User: The target is the CRISPR type III-B/RAMP module-associated protein Cmr5.

Target sequence: MQNLDYLCMKYGQDIPKAKGDENLITKARGVLQENGPYALFLFLEENKKKDSDIASNTCKSLLKLINEKELKPFMNLPQEDKSMKELTDCLIEVSKDIDKLFLFKKIMEQTLLYARYYAKALPESGDKS

Starting nanobody, numbered sequentially along its chain: QVQLVESGGGLVQAGGSLRLSCAVSGRSLDDFPMGWFRQAPGKEREFVAGITRLGVTTYVADSAKGRFTISRDNAKNSVYLQMDSLKPEDTALYYCAASRSLFIRNPYKASSYDYWGQGTQVTVSS

Backbone model:
Amino acid sequence: MQNLDYLCMKYGQDIPKAKGDENLITKARGVLQENGPYALFLFLEENKKKDSDIASNTCKSLLKLINEKELKPFMNLPQEDKSMKELTDCLIEVSKDIDKLFLFKKIMEQTLLYARYYAKALPESGDKS
Amino acid sequence: QVQLVESGGGLVQAGGSLRLSCAVSGRSLDDFPMGWFRQAPGKEREFVAGITRLGVTTYVADSAKGRFTISRDNAKNSVYLQMDSLKPEDTALYYCAASRSLFIRNPYKASSYDYWGQGTQVTVSS
């Protein structure tokens, strides 16, 4: 859909900080495709503990996306998105409806695709004007 | 149509703090990646900080890391630069900038930004 693709682009564009971030984004998308949304957020949480800015940015952007007004009526989500408990509850509710789960997965896959491509276009780091 | 107005500059002692504000009018703030630049007399305009459209990612110049923080507030359609531990070297005219491009290839470069404010003066005395 036009609006959903734009949202995926917008939220994906916000994720990378530098070209090297492509590596974690690629791994995250693979985890999502192979093991689903819950596994994705477990992967991101583990990488946050390793002091990874990109894991934190990815999680933050994806959680902001699922709380967008265009998606919120479908997801029946709480306002807070801060803890694994709250995220787990959200994912359980989404998983009860296979159409919602499929939509959720597709949105996240597309968002990470945009994030990966934008990372490729960024400078390594410290590039100045 | 799109206008950027900086405020919050002034005179402050070394070690002090200031918060600069950039009010955006004409368009929603979350349509724009934003940046702060500064220019001291006789020098080229230099990057200070940048922030993505949703505020998920920020950039800060090496000279300002740990001292300056960029943020955005969509409700007030404003971007902020919190400046702590100010040094005389921070004395400059500070500009808020916005990119009309949804994607910035190099957030550190002034050429990536299309809309600019008039600037607000920050003077740090020793």

Model: All the structures and binding effects discussed here come from computation rather than measurement.

User: What happens on swapping the binder's tyrosine 108 to serine?

Model: The mutant is disfavored by the calculation, so the starting design remains the baseline. Tyr108, in the CDR3 loop, rests against the target's Lys128. Serine yields no reliable binding pose, so its contacts are unknown, but it probably offers the lysine's long side chain too little surface.

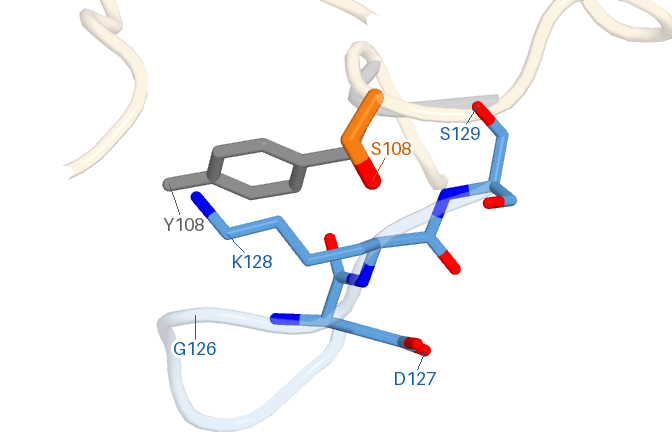
Tyrosine 108 (gray) to serine (orange), overlaid on the baseline pose, with target Asp127, Lys128 and Ser129 in blue. In every panel, a dashed line is a polar contact in that particular model; the text follows the consensus of the predictions, so the two can differ.

User: What about glycine 55 to leucine?

Model: That swap is predicted to destabilize the complex and is dropped. Gly55, in CDR2, hydrogen-bonds through its backbone to the target's Asp14, while the leucine mutant cannot be placed with confidence. Glycine takes little room and allows unusual backbone angles, and either property could matter here.

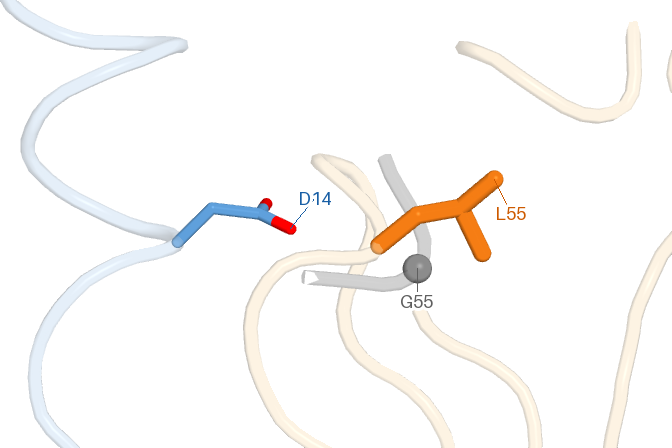
Glycine 55 to leucine, overlaid on the baseline pose beside target Asp14.

User: And tyrosine 108 to asparagine?

Model: It is predicted to diminish binding, and tyrosine stays. No dependable structure shows what replaces the contact with target Lys128. Taken with serine, this suggests that a smaller polar group cannot stand in for the aromatic ring.

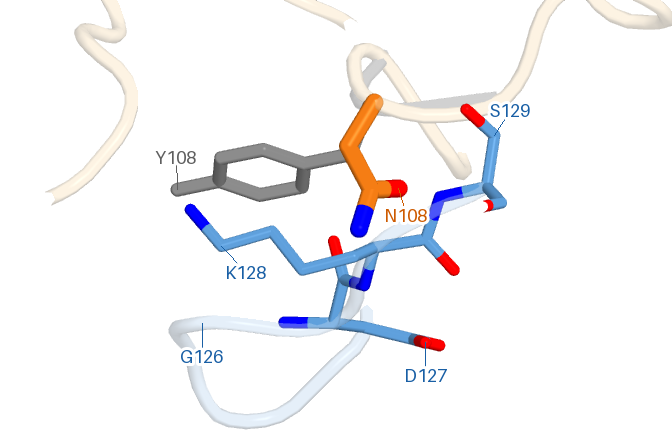
Tyrosine 108 to asparagine, superimposed on the baseline pose near target Asp127, Lys128 and Ser129.

User: How does lysine 109 to leucine fare?

Model: The calculation disfavors it, leaving the baseline unchanged. Lys109 in CDR3 lies against Ser129, at the end of the target chain. A flexible, charged side chain may suit that spot better than a hydrophobic one, though the mutant's pose is too uncertain to confirm this.

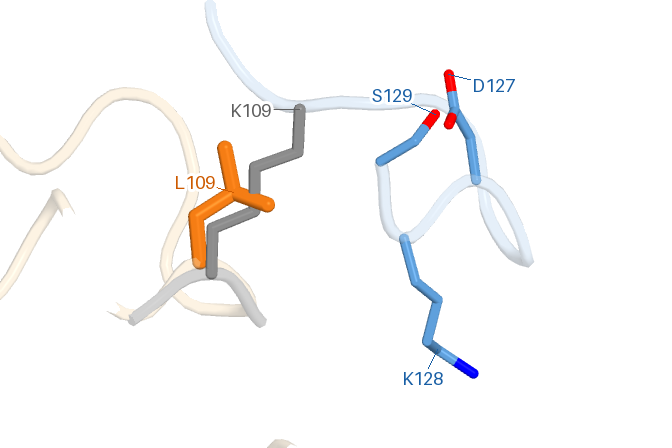
Lysine 109 to leucine, with target Asp127, Lys128 and Ser129.

User: What does glycine 55 to lysine do?

Model: It is predicted to destabilize the complex, so glycine is kept. The mutant has no trustworthy pose, leaving the fate of the backbone bond to target Asp14 unknown. Since charged and hydrophobic replacements both lose ground, the likely problem is having a side chain here at all.

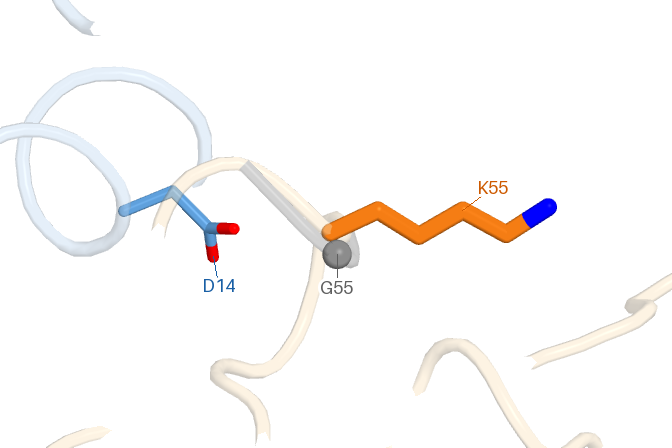
Lysine in place of glycine 55, laid onto the baseline pose next to target Asp14.

User: What about leucine 54 to valine?

Model: This swap is predicted to boost binding greatly, and the mutant becomes the baseline. Leu54 in CDR2 nestles against the target's helical residues Lys10, Tyr11 and Asp14, with a backbone hydrogen bond to Asp14. Valine keeps all of these and also meets target Lys64. Being shorter and branched nearer the backbone, it may let the loop seat more snugly while still supplying a hydrophobic surface.

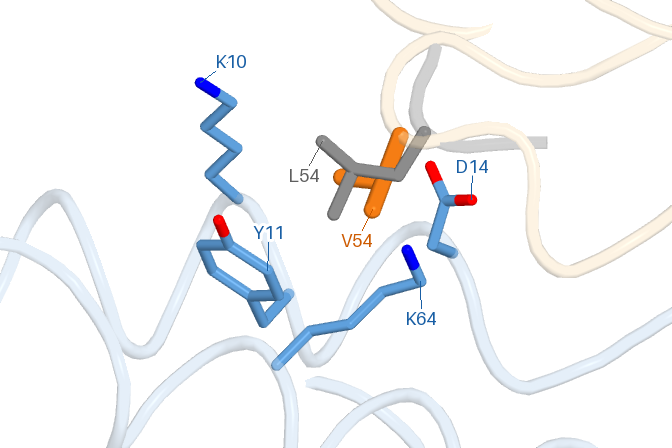
Leucine 54 to valine among target Lys10, Tyr11, Asp14 and Lys64.

User: With Val54 in place, what comes of arginine 53 to leucine?

Model: The mutant is disfavored by the calculation and set aside. Arg53 in CDR2 hydrogen-bonds to target Tyr6 and Gln13 and leans on target Lys10, despite their shared positive charge. Leucine removes that repulsion and keeps the packing, but its side chain cannot form hydrogen bonds.

Elsewhere, Val54 loses its backbone bond to target Asp14, Val56 leaves target Ser61, and Phe103 leaves target Leu122. New contacts from Leu102 to target Tyr6 and from Tyr108 to target Pro123 apparently do not compensate.

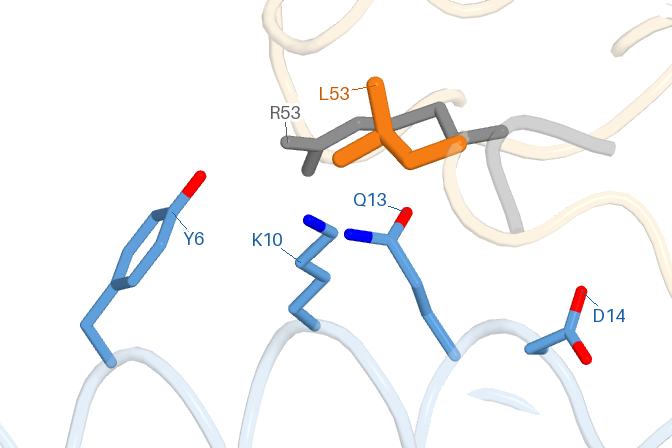
Arginine 53 to leucine, with target Tyr6, Lys10, Gln13 and Asp14.

User: And threonine 52 to glutamate?

Model: It is predicted to destabilize the complex severely, so threonine stays. Thr52 in CDR2 touches the target's Asp14 and hydrogen-bonds to it. No reliable pose emerges with glutamate, which plausibly trades a hydrogen-bond donor for a negative charge that repels the aspartate.

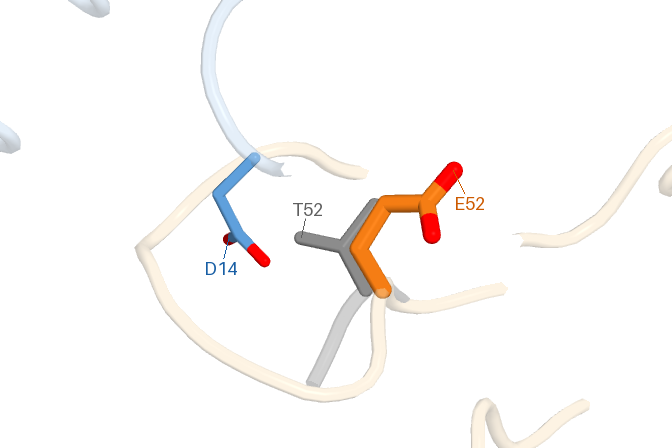
Threonine 52 to glutamate, overlaid on the baseline pose beside target Asp14.

User: How about leucine 102 to serine?

Model: The calculation strongly favors it, and the baseline now carries both Val54 and Ser102. At this CDR3 position, leucine and serine alike only graze the target's Gln13, although the binder's Arg105 now settles against target Ala121. A small polar residue may be preferable where a hydrophobic one finds little to pack against, but the contacts do not explain so large a gain.

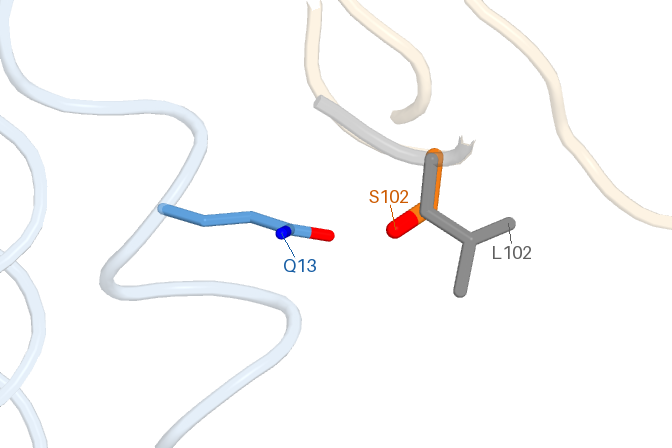
Leucine 102 to serine near target Gln13.

User: What is the effect of valine 56 to glutamine?

Model: The swap is predicted to diminish binding sharply and is not kept. Val56 in CDR2 tucks among the target's helical residues Asp14, Asn57, Lys60, Ser61 and Lys64, and its backbone hydrogen-bonds to Asp14. The mutant cannot be positioned reliably. Longer, polar glutamine probably fits poorly in a niche that compact valine fills.

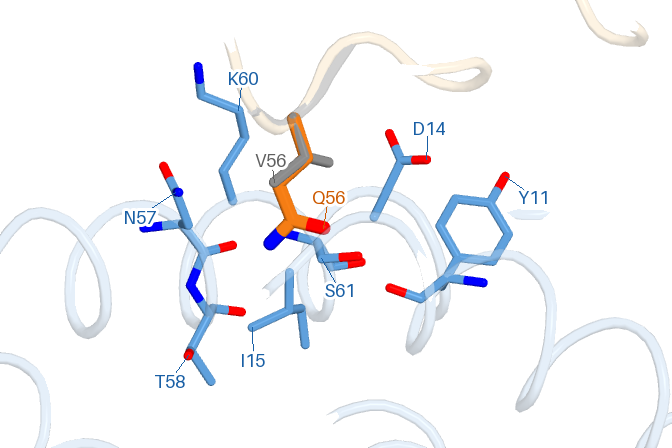
Valine 56 to glutamine, superimposed on the baseline pose among target Asp14, Asn57, Lys60 and Ser61.

User: What about arginine 53 to glutamate?

Model: It is strongly disfavored by the calculation, and arginine remains. Glutamate forms a salt bridge with target Lys10 but gives up arginine's hydrogen bonds to target Tyr6 and Gln13 and its backbone bond to target Asp14. The binder's Val54 and Gly55 also lose their backbone bonds to Asp14, and Val56 parts from target Ser61.

Ser102 picks up hydrogen bonds to target Tyr6 and Gln13, and Thr57 adds a backbone bond to target Asp14. Even so, pairing the charges seems worth less than preserving the original network.

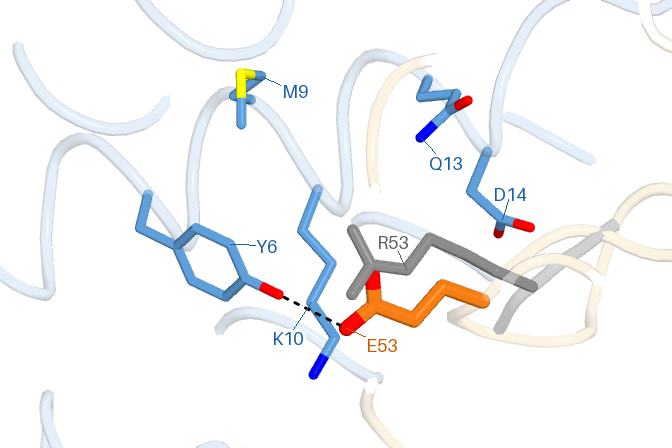
Arginine 53 to glutamate, with target Tyr6, Met9, Lys10, Gln13 and Asp14.

User: How does threonine 57 to isoleucine turn out?

Model: It is predicted to destabilize the complex greatly, so the baseline holds. The binder's Thr57, in CDR2, hydrogen-bonds to the target's Asn57 and to the backbone of target Asp14 and Ile15, while touching target Lys17. Isoleucine packs against all of these, plus target Pro16, but has no hydroxyl to make the bonds.

Also lost are Arg53's backbone bond to target Asp14, Tyr59's bond to the target Lys17 backbone, and Arg105's contact with target Ala121. Extra packing appears to be a poor substitute for satisfying these polar groups.

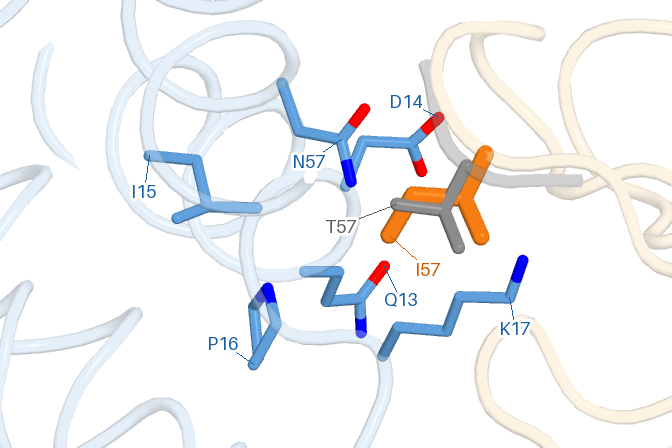
Threonine 57 to isoleucine, with target Asp14, Ile15, Pro16, Lys17 and Asn57.

User: And glycine 55 to valine?

Model: The calculation heavily disfavors this mutant, and it is discarded. Gly55 makes its backbone bond to target Asp14 in the baseline, whereas valine, like leucine and lysine, gives no credible pose. That strengthens the inference that the loop needs glycine's small size or backbone freedom.

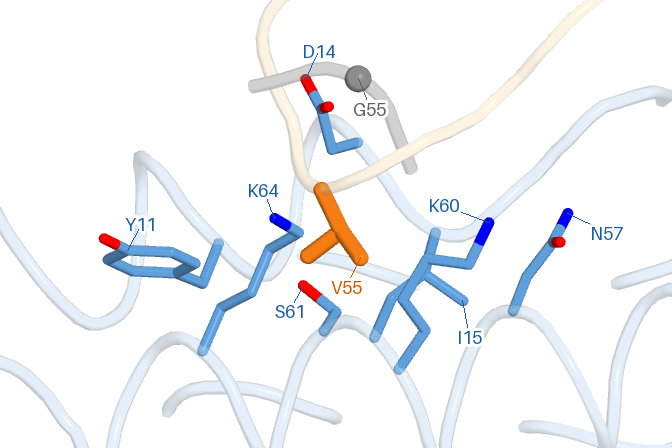
Glycine 55 to valine, laid onto the baseline pose near target Tyr11, Asp14, Lys60 and Lys64.

User: What happens with arginine 53 to valine?

Model: It is predicted to diminish binding greatly, so Arg53 is retained. Valine still touches target Lys10 but loses the bonds to target Tyr6, Gln13 and Asp14. Val54's backbone bond to target Asp14, Val56's contact with target Ser61 and Thr57's bond to the target Ile15 backbone disappear too.

New backbone bonds link Thr57 to target Asp14, and Ser102 and Ile104 to target Gln13, without rescuing the mutant. Leucine, glutamate and valine all disturb neighboring contacts, suggesting that arginine helps hold CDR2 in position.

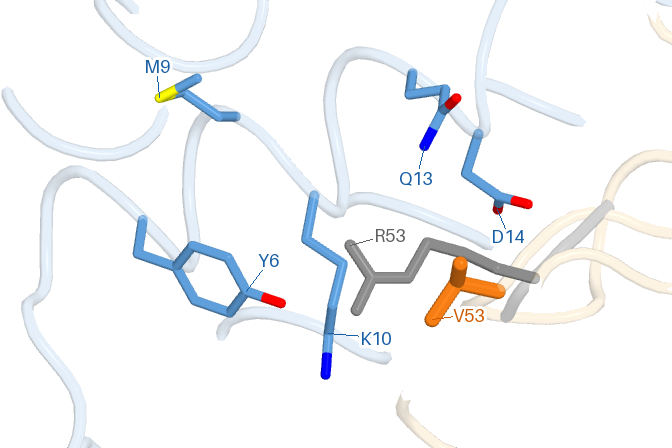
Arginine 53 to valine, with target Tyr6, Met9, Lys10, Gln13 and Asp14.

User: What about phenylalanine 103 to valine?

Model: This swap is strongly disfavored by the calculation and is dropped. Phe103 in CDR3 lays its ring against target Tyr118 and Leu122. Valine touches target Tyr118 and Gln13 but no longer reaches Leu122, so it seems too small to span this hydrophobic patch. Hydrogen bonds from Arg53 to target Gln13 and from Asn106 to the target Lys128 backbone also vanish.

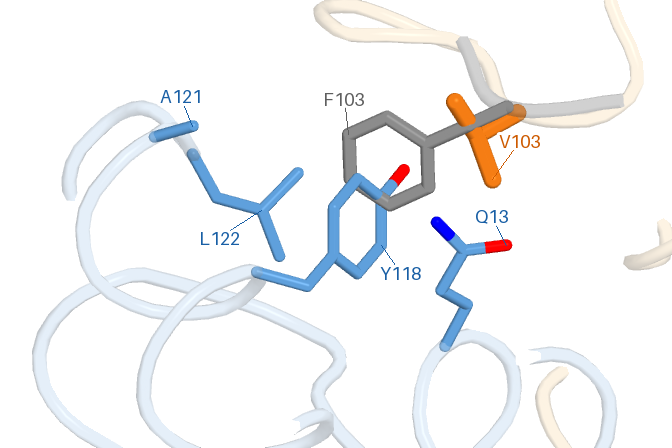
Phenylalanine 103 to valine, with target Gln13, Tyr118, Ala121 and Leu122.

User: And tyrosine 59 to valine?

Model: It is predicted to destabilize the complex severely, and tyrosine stays. Tyr59 in CDR2 lies along target Lys17 and hydrogen-bonds to its backbone, whereas valine keeps only the packing. Thr58's backbone bond to that lysine is lost as well, along with Arg105's contact with target Ala121 and Asn106's bond to the target Lys128 backbone. Tyrosine's reach and hydroxyl probably secure this part of the interface.

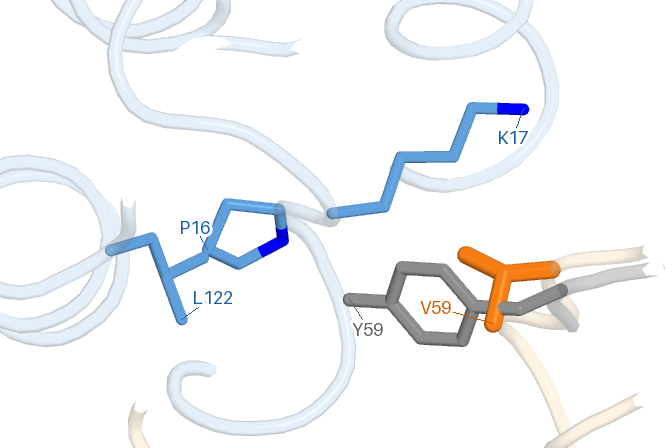
Tyrosine 59 to valine beside target Pro16, Lys17 and Leu122.

User: What does asparagine 106 to glutamine do?

Model: Predicted binding is essentially unchanged, so the baseline keeps asparagine. Asn106 in CDR3 hydrogen-bonds to the backbone of target Lys128 and Ser129. The longer glutamine retains only the Ser129 bond, while the binder's Asp30 gains a salt bridge with target Lys10. The loss and gain may roughly cancel.

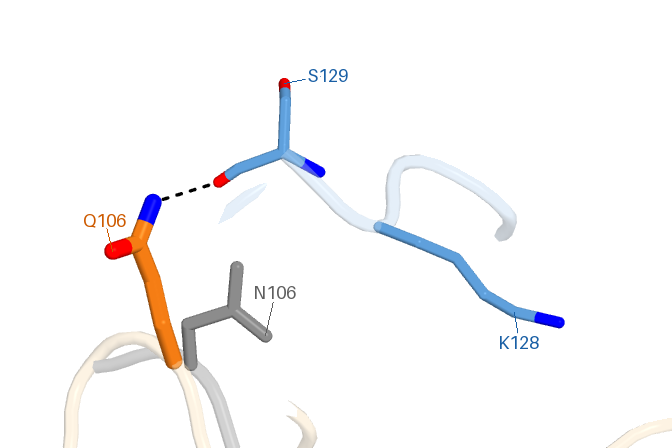
Asparagine 106 to glutamine, with target Lys128 and Ser129.

User: Which design comes out best overall?

Model: The nanobody combining leucine 54 to valine with leucine 102 to serine. The calculation strongly favors it over the starting design and models its interface with confidence.

Its sequence is: QVQLVESGGGLVQAGGSLRLSCAVSGRSLDDFPMGWFRQAPGKEREFVAGITRVGVTTYVADSAKGRFTISRDNAKNSVYLQMDSLKPEDTALYYCAASRSSFIRNPYKASSYDYWGQGTQVTVSS

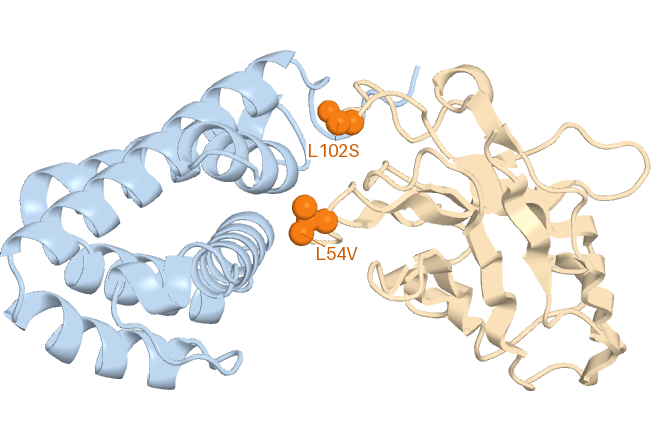
The whole final complex, with the target pale blue, the binder pale orange, and the Val54 and Ser102 side chains as orange spheres.

User: What does this target want from a binder?

Model: The predictions favor a CDR2 that surrounds the target's Asp14 with hydrogen bonds, many from the backbone. On the binder, that means hydroxyl-bearing threonines at 52 and 57, compact hydrophobic valines at 54 and 56, and glycine at 55. Long hydrogen-bonding side chains extend the grip, with Arg53 reaching target Tyr6 and Gln13, and Tyr59 reaching the target Lys17 backbone.

In CDR3, they favor an aromatic ring at 103 against target Tyr118 and Leu122, another at 108 against target Lys128, and lysine over leucine at 109. Small, polar serine is preferred to leucine at 102, while 106 accepts either amide side chain. The final model also has salt bridges from Asp31 to target Lys10 and from Asp62 to target Lys128, though no swap tests them.

The predictions argue against adding a side chain at binder position 55, putting a negative charge at 52 or a longer polar residue at 56, and shrinking the contacting aromatics. They also disfavor giving up CDR2's hydrogen bonds, even in exchange for more packing or a new salt bridge.